# Fitting a nanobody to the helices and strand edge of IbaG

The acid stress protein IbaG of *Escherichia coli* poses a mixed chemical problem. At the site considered here, hydrophobic helical side chains lie beside an exposed strand, with charged and polar groups around them. A binder has to cover the greasy surface while compensating any polar group that it takes away from water.

Target sequence: MENNEIQSVLMNALSLQEVHVSGDGSHFQVIAVGELFDGMSRVKKQQTVYGPLMEYIADNRIHAVSIKAYTPAEWARDRKLNGF

Starting nanobody sequence: EVQLVESGGGVVQPGGSLRLSCAASGFTFIVLGEYWYRQAAGIERELIASIRFNGRINYVDSVKGRFTISRDNSENTMYLQMNSLRAEDTGLYYCAKRYVYISYDDGVSLEPFDVWGQGTLVTVSS

Predicted structure:
Amino acid sequence: MENNEIQSVLMNALSLQEVHVSGDGSHFQVIAVGELFDGMSRVKKQQTVYGPLMEYIADNRIHAVSIKAYTPAEWARDRKLNGF
Amino acid sequence: EVQLVESGGGVVQPGGSLRLSCAASGFTFIVLGEYWYRQAAGIERELIASIRFNGRINYVDSVKGRFTISRDNSENTMYLQMNSLRAEDTGLYYCAKRYVYISYDDGVSLEPFDVWGQGTLVTVSS
Repeated sequence: MENNEIQSVLMNALSLQEVHVSGDGSHFQVIAVGELFDGMSRVKKQQTVYGPLMEYIADNRIHAVSIKAYTPAEWARDRKLNGF
Repeated sequence: EVQLVESGGGVVQPGGSLRLSCAASGFTFIVLGEYWYRQAAGIERELIASIRFNGRINYVDSVKGRFTISRDNSENTMYLQMNSLRAEDTGLYYCAKRYVYISYDDGVSLEPFDVWGQGTLVTVSS
């Protein structure tokens, strides 16, 4: 599966401000930034992001994925630590 | 470690019925999918029925209306009810499950893996 396809899936499924996807076609890293995460626990934010991806993981289109989820305020603080 | 064991195979006449079971033991992981495959002599293994994590069920056309896949989560067991059996249904029947390992280190990481049973033989003959 391509990086831009994962980005599109997440942008279509969730109200996100930013989605950053990197990876080698098999293992992917995802950063999701959205206001919808405000008030959610860390675990709940992560579950919200991987929910739309479970179908692709189940179908072998994604072999492994790592996910970080931020509100825009959290992202503004931490973006430099993630190389942005 | 997860192990899958099939049972319920045997010899049955055309038009007969069998119920296959797939019992899982060992560590419990989140299940993404549950599958029945069959393999006749000289042919590649064929997926015939599945249950996905969202409850969606699919069958190959050759078994639709005759076979029913189901599961009992309280017993960690998946079933294949096979009715109106035909000679062409003869083969070795395998169950398989797709699991995911989830870790919550820095963020969340999901890593799927498959487990296969050793198979149970179904023979449909006069």

Residues are numbered sequentially along each chain, not by an antibody scheme. All structures and binding effects here are computed, not measured.

The starting nanobody uses all three of its binding loops. Leu32 in CDR1 and Phe53 in CDR2 cover target Met54 and Ala58, while binder Arg52 forms a salt bridge with target Asp59. In CDR3, Val108 and Leu110 pair their backbones with target Ile67 and Val65.

## The helical patch and its surroundings

The F53L substitution probably reduces predicted affinity for the target. Binder Phe53 lies against target Met54, Glu55 and Ala58, whereas the smaller leucine no longer reaches Glu55. Binder Arg52 also loses its salt bridge, and binder Arg98 its hold on target Ala58, so the ring may help to seat its neighbours. The starting design is kept.

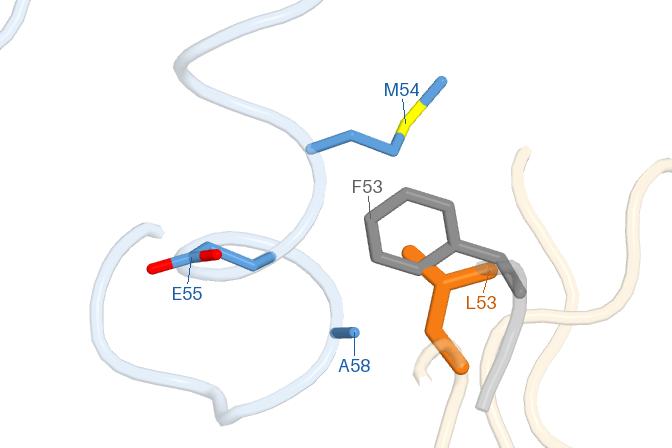
Binder mutation F53L is shown with the old side chain gray, the new one orange, and target Met54, Glu55 and Ala58 blue. These views use one predicted model apiece and draw its polar contacts as dashes; the text follows the consensus of the predictions, so the two can differ.

Computed binding for F53L, R56A and R98K together is essentially unaltered. Binder Leu53 touches only target Met54, and position 56 has no stable contact before or after. Binder Lys98 preserves the arginine's hydrogen bonds to target Asn60 and the Ala58 backbone, but not to the Ile57 backbone. The nanobody shifts, bringing its Ile102 and Tyr104 against the target helices, which may offset the losses. These mutations are not retained.

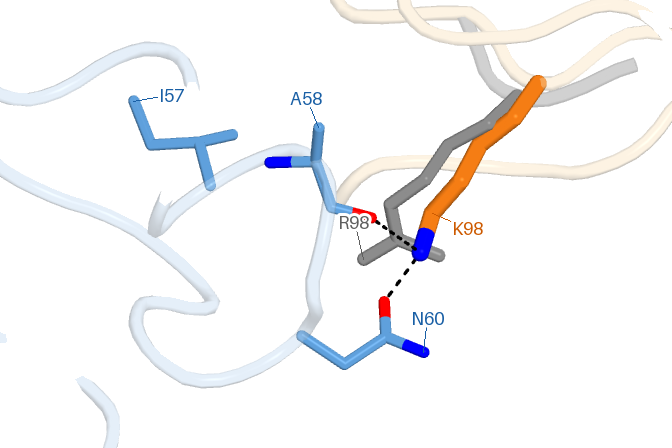
Binder mutation R98K is shown with target Ile57, Ala58 and Asn60.

The design carrying L32V, D105W and V108F roughly matches the starting design in predicted affinity. Binder Val32 loses the leucine's contact with target Ile57. Binder Trp105 rests on target Ser66 and Lys68, whereas the aspartate only grazed target Arg42, and binder Phe108 keeps the valine's partners. Gains and losses may cancel, and the starting design stands.

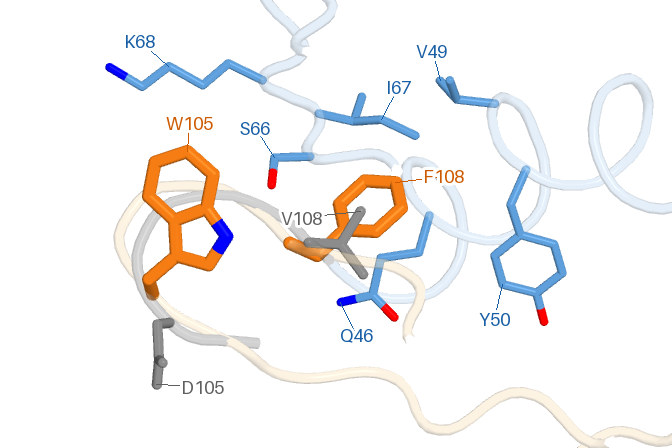
Binder mutations V108F and D105W are shown with target Gln46, Tyr50, Ser66, Ile67 and Lys68.

Applied to the best design so far, R98I is predicted to disfavor binding. Binder Arg98 hydrogen-bonds to target Asn60 and to the backbone of Ile57 and Ala58, while isoleucine makes no lasting contact. Carbonyls at the end of a helix often need a donor, and a short hydrocarbon cannot supply one, which likely explains the loss.

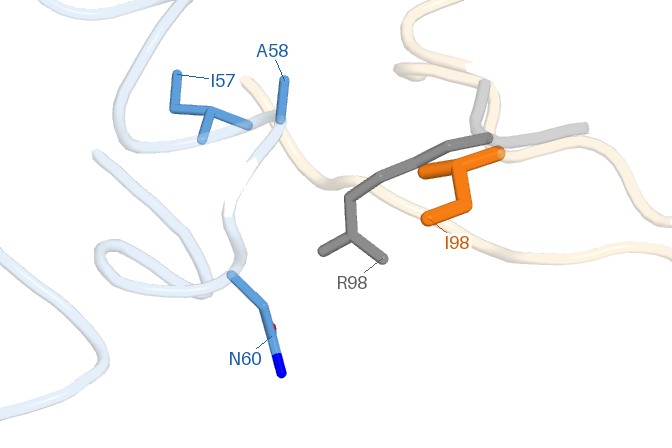
Binder mutation R98I is shown with target Ile57, Ala58 and Asn60.

Adding L32I, F53L and R98L is expected to make binding weaker. Binder Ile32 keeps the leucine's contacts, but Leu53 reaches only target Met54. Binder Leu98 touches target Ala58 without any of the arginine's hydrogen bonds. This agrees with a need for a donor at position 98, although the effects cannot be separated. Neither design with a nonpolar residue there goes forward.

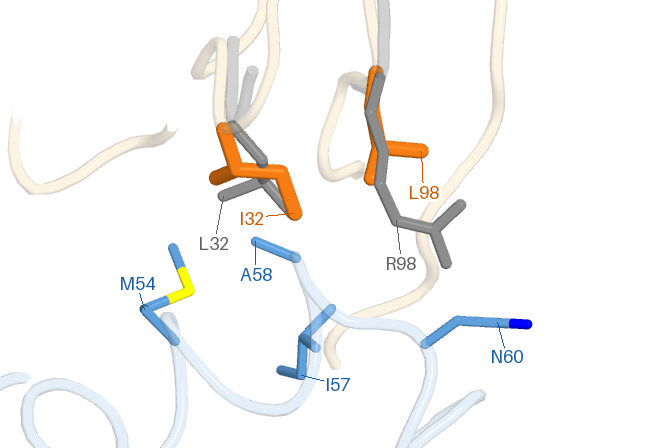
Binder mutations L32I and R98L are shown with target Met54, Ile57, Ala58 and Asn60.

## The strand edge and the periphery

Per the model, G107Y impairs recognition of the target. The backbone of binder Gly107 hydrogen-bonds to target Gln46; tyrosine gives this up and leans on target Ser66. Binder Ser109 loses its hydrogen bond to that serine, and binder Asp106 its salt bridge to target Lys68. Glycine may permit a loop shape that a bulky residue disturbs, and it stays.

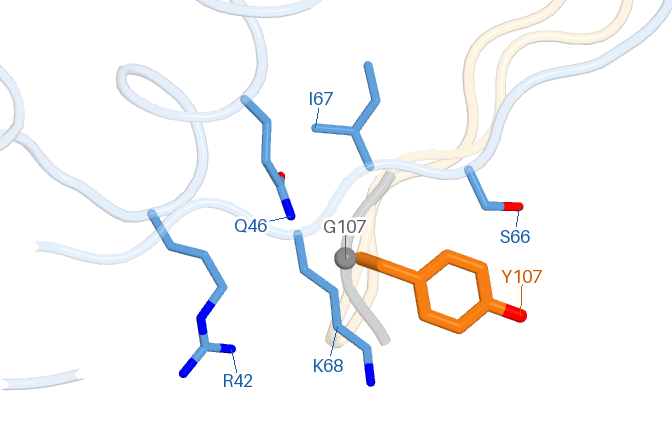
Binder mutation G107Y is shown with target Arg42, Gln46, Ser66, Ile67 and Lys68.

The F29Y substitution slightly enhances predicted affinity. It adds a hydroxyl to a CDR1 ring, but neither residue makes steady contact with IbaG, so the contacts do not explain the gain. This becomes the best design so far.

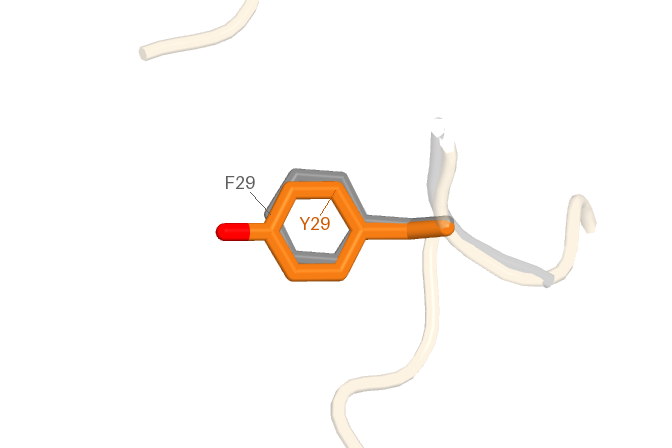
Binder mutation F29Y is shown, with no target residue near enough to draw.

Computed binding for E111K is about the same. Binder Glu111 brushes target His63 and Ala64, and lysine brushes only His63, so the charge reversal may be little felt there. New salt bridges from binder Arg52 and Arg56 to target Glu55 bring no clear net benefit, and the mutation is set aside.

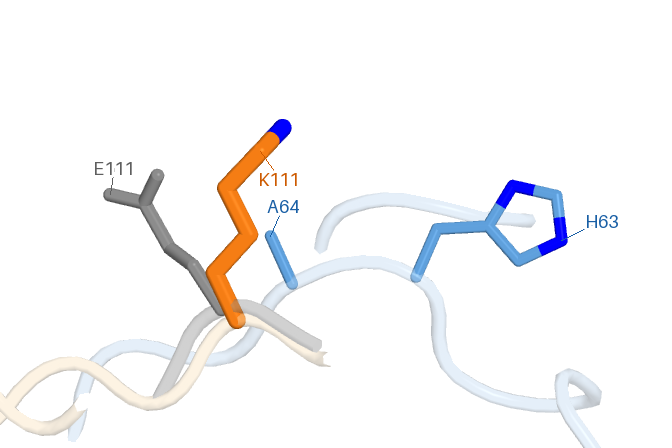
Binder mutation E111K is shown with target His63 and Ala64.

The S109T design has slightly higher predicted affinity than the best design so far and replaces it. Both serine and threonine hydrogen-bond to target Ser66. Threonine's branched side chain favors an extended backbone, so it may steady CDR3 alongside the target strand.

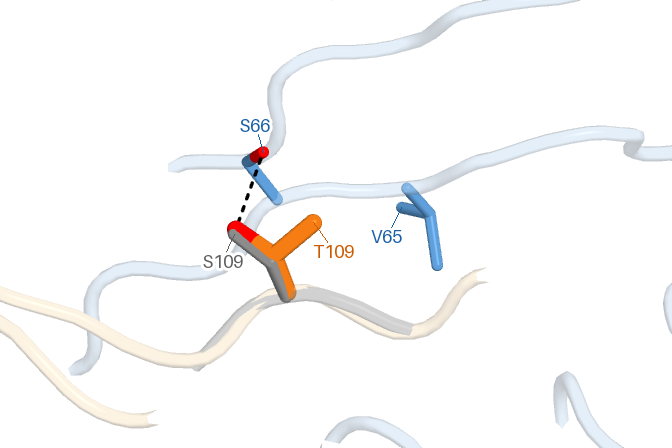
Binder mutation S109T is shown with target Val65 and Ser66.

Applied to this design, Y104D is roughly neutral for modelled binding. Binder Tyr104, which by now rests on target Val43, gives way to an aspartate that forms a salt bridge with target Arg42 and a hydrogen bond with Gln46. Binder Val108 meanwhile loses contact with target Tyr50. The new polar bonds may only repay the lost packing and the cost of shedding water. Tyrosine is kept.

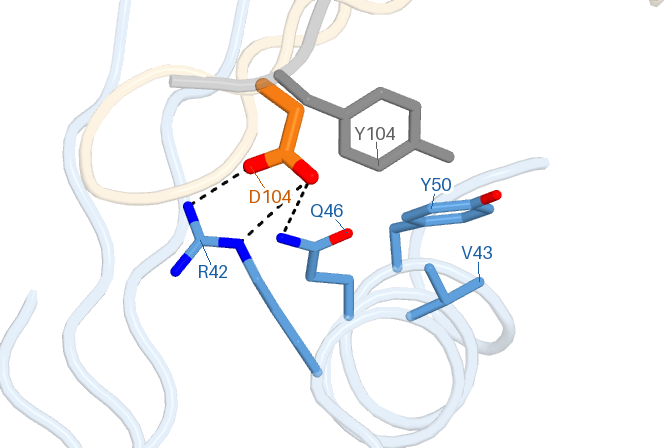
Binder mutation Y104D is shown with target Arg42, Val43, Gln46 and Tyr50.

## Across the helices, the strand and the connecting loop

Adding F53L, R56S and T109N is expected to weaken binding. Binder Leu53 retains target Met54 but loses Glu55 and Ala58. Binder position 56 still has no steady partner, and Asn109 hydrogen-bonds to target Ser66 as threonine did. Reduced helix coverage or asparagine's lower preference for strands could be responsible. None of the changes is adopted.

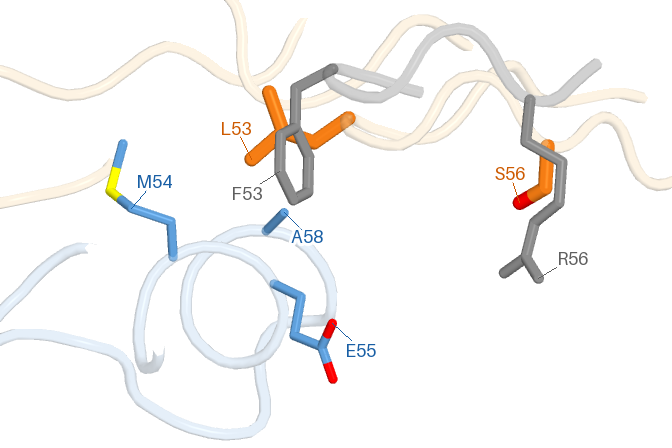
Binder mutations F53L and R56S are shown with target Met54, Glu55 and Ala58.

Per the model, I30E, F53L and P112A together enhance recognition, and all are carried forward. Binder Glu30 loses the isoleucine's marginal contact with target Met54, and binder Leu53 covers target Met54 and Ala58 but not Glu55. Binder Pro112 sat against target Ile57 and His63, whereas alanine forms a backbone hydrogen bond with the His63 backbone. Nearby, binder Leu110 gains contact with target Met54, and binder Glu111 with target Ala64.

Proline has no amide hydrogen, so replacing it can extend pairing along a strand. That is a plausible source of the gain, especially as F53L alone was probably unfavorable, but no design isolates P112A.

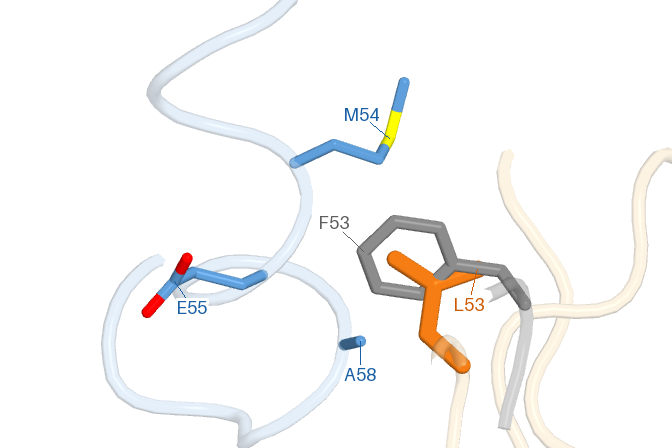
Binder mutation F53L is shown with target Met54, Glu55 and Ala58.

The D105G and E111K substitutions slightly enhance predicted affinity, and both are kept. Binder Asp105 only skimmed target Arg42 and Gln46, while glycine hydrogen-bonds to Gln46 through its backbone. Binder Lys111 lies against target Ala64 as the glutamate did, and binder Asp106 loses its salt bridge to target Lys68. Glycine's flexibility may be what helps, since E111K was neutral earlier, though in a different background.

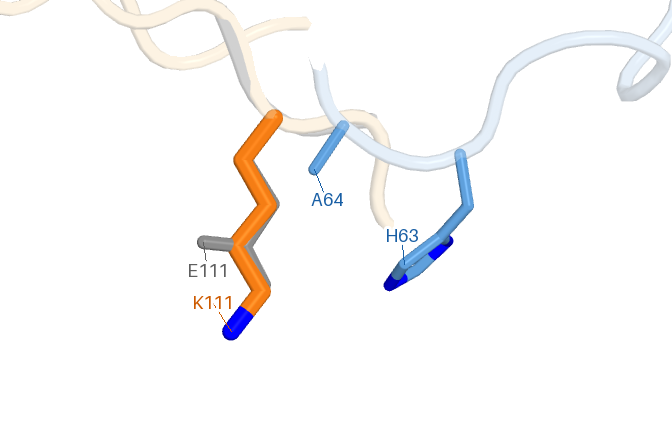
Binder mutation E111K is shown beside target His63 and Ala64.

Computed binding for T109I, L110M and K111I is little changed. Binder Ile109 cannot make the threonine's hydrogen bond to target Ser66, and binder Ile111 touches target Ala64 more lightly than lysine did. Binder Met110, like leucine, nestles among target Tyr50, Met54, Ile57 and Val65 and pairs with the Val65 backbone. This stretch may tolerate the changes because its backbone pairing survives. The mutations are not retained.

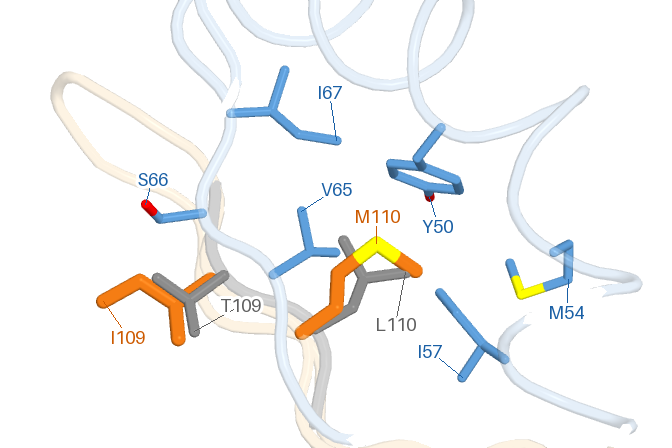
Binder mutations L110M and T109I are shown with target Tyr50, Met54, Ile57, Val65, Ser66 and Ile67.

The A112N design has higher predicted affinity than the best design so far and is adopted. Binder Asn112 keeps the alanine's backbone pairing with target His63. It also lies against that histidine and adds hydrogen bonds to target Asn60, His63 and the backbone of Ile57 and Ile62. A small amide that both donates and accepts hydrogen bonds appears well matched to this polar loop, and here the mutation is tested alone.

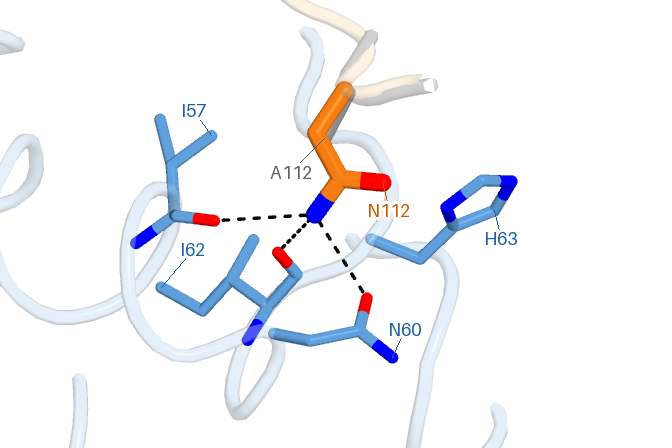
Binder mutation A112N is shown with target Ile57, Asn60, Ile62 and His63.

## The whole interface

The best design overall carries F29Y, I30E, F53L, D105G, S109T, E111K and P112N, the last reached by way of alanine. Its predicted binding is far better than that of the starting nanobody, and its interface is modelled with confidence.

Final sequence: EVQLVESGGGVVQPGGSLRLSCAASGFTYEVLGEYWYRQAAGIERELIASIRLNGRINYVDSVKGRFTISRDNSENTMYLQMNSLRAEDTGLYYCAKRYVYISYGDGVTLKNFDVWGQGTLVTVSS

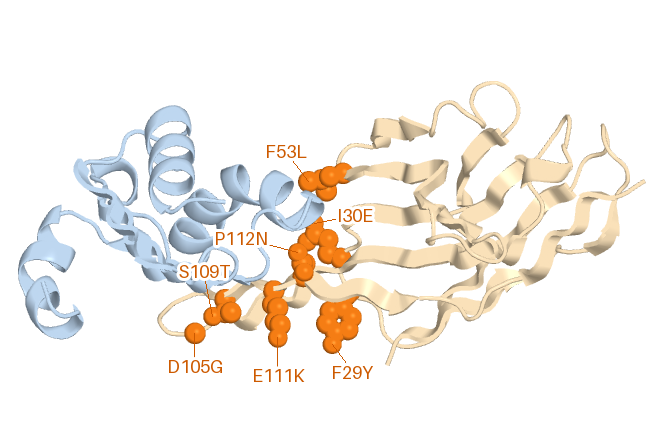
The final complex is shown with the target pale blue, the binder pale orange, and side chains that differ from the start as orange spheres.

The predictions favor a binder whose CDR3 pairs with the IbaG backbone, joining binder positions 108, 110 and 112 to target Ile67, Val65 and His63. Positions 108 and 110 suit hydrophobic side chains that reach the neighbouring helices, 109 modestly prefers threonine to serine, and 112 does best with asparagine facing the polar loop. At the other end, binder Asp106 pairs with target Arg42, and glycine suits binder position 107 and perhaps 105.

On the helical patch, the predictions favor hydrophobic residues at binder positions 32 and 53 over target Met54 and Ala58, with binder Arg52 opposite target Asp59. Binder position 98 calls for a long hydrogen-bond donor, arginine or possibly lysine. The predictions argue against a nonpolar residue at 98, a bulky ring at 107 and probably proline at 112, and they give little reward for extra bulk or salt bridges at the rim.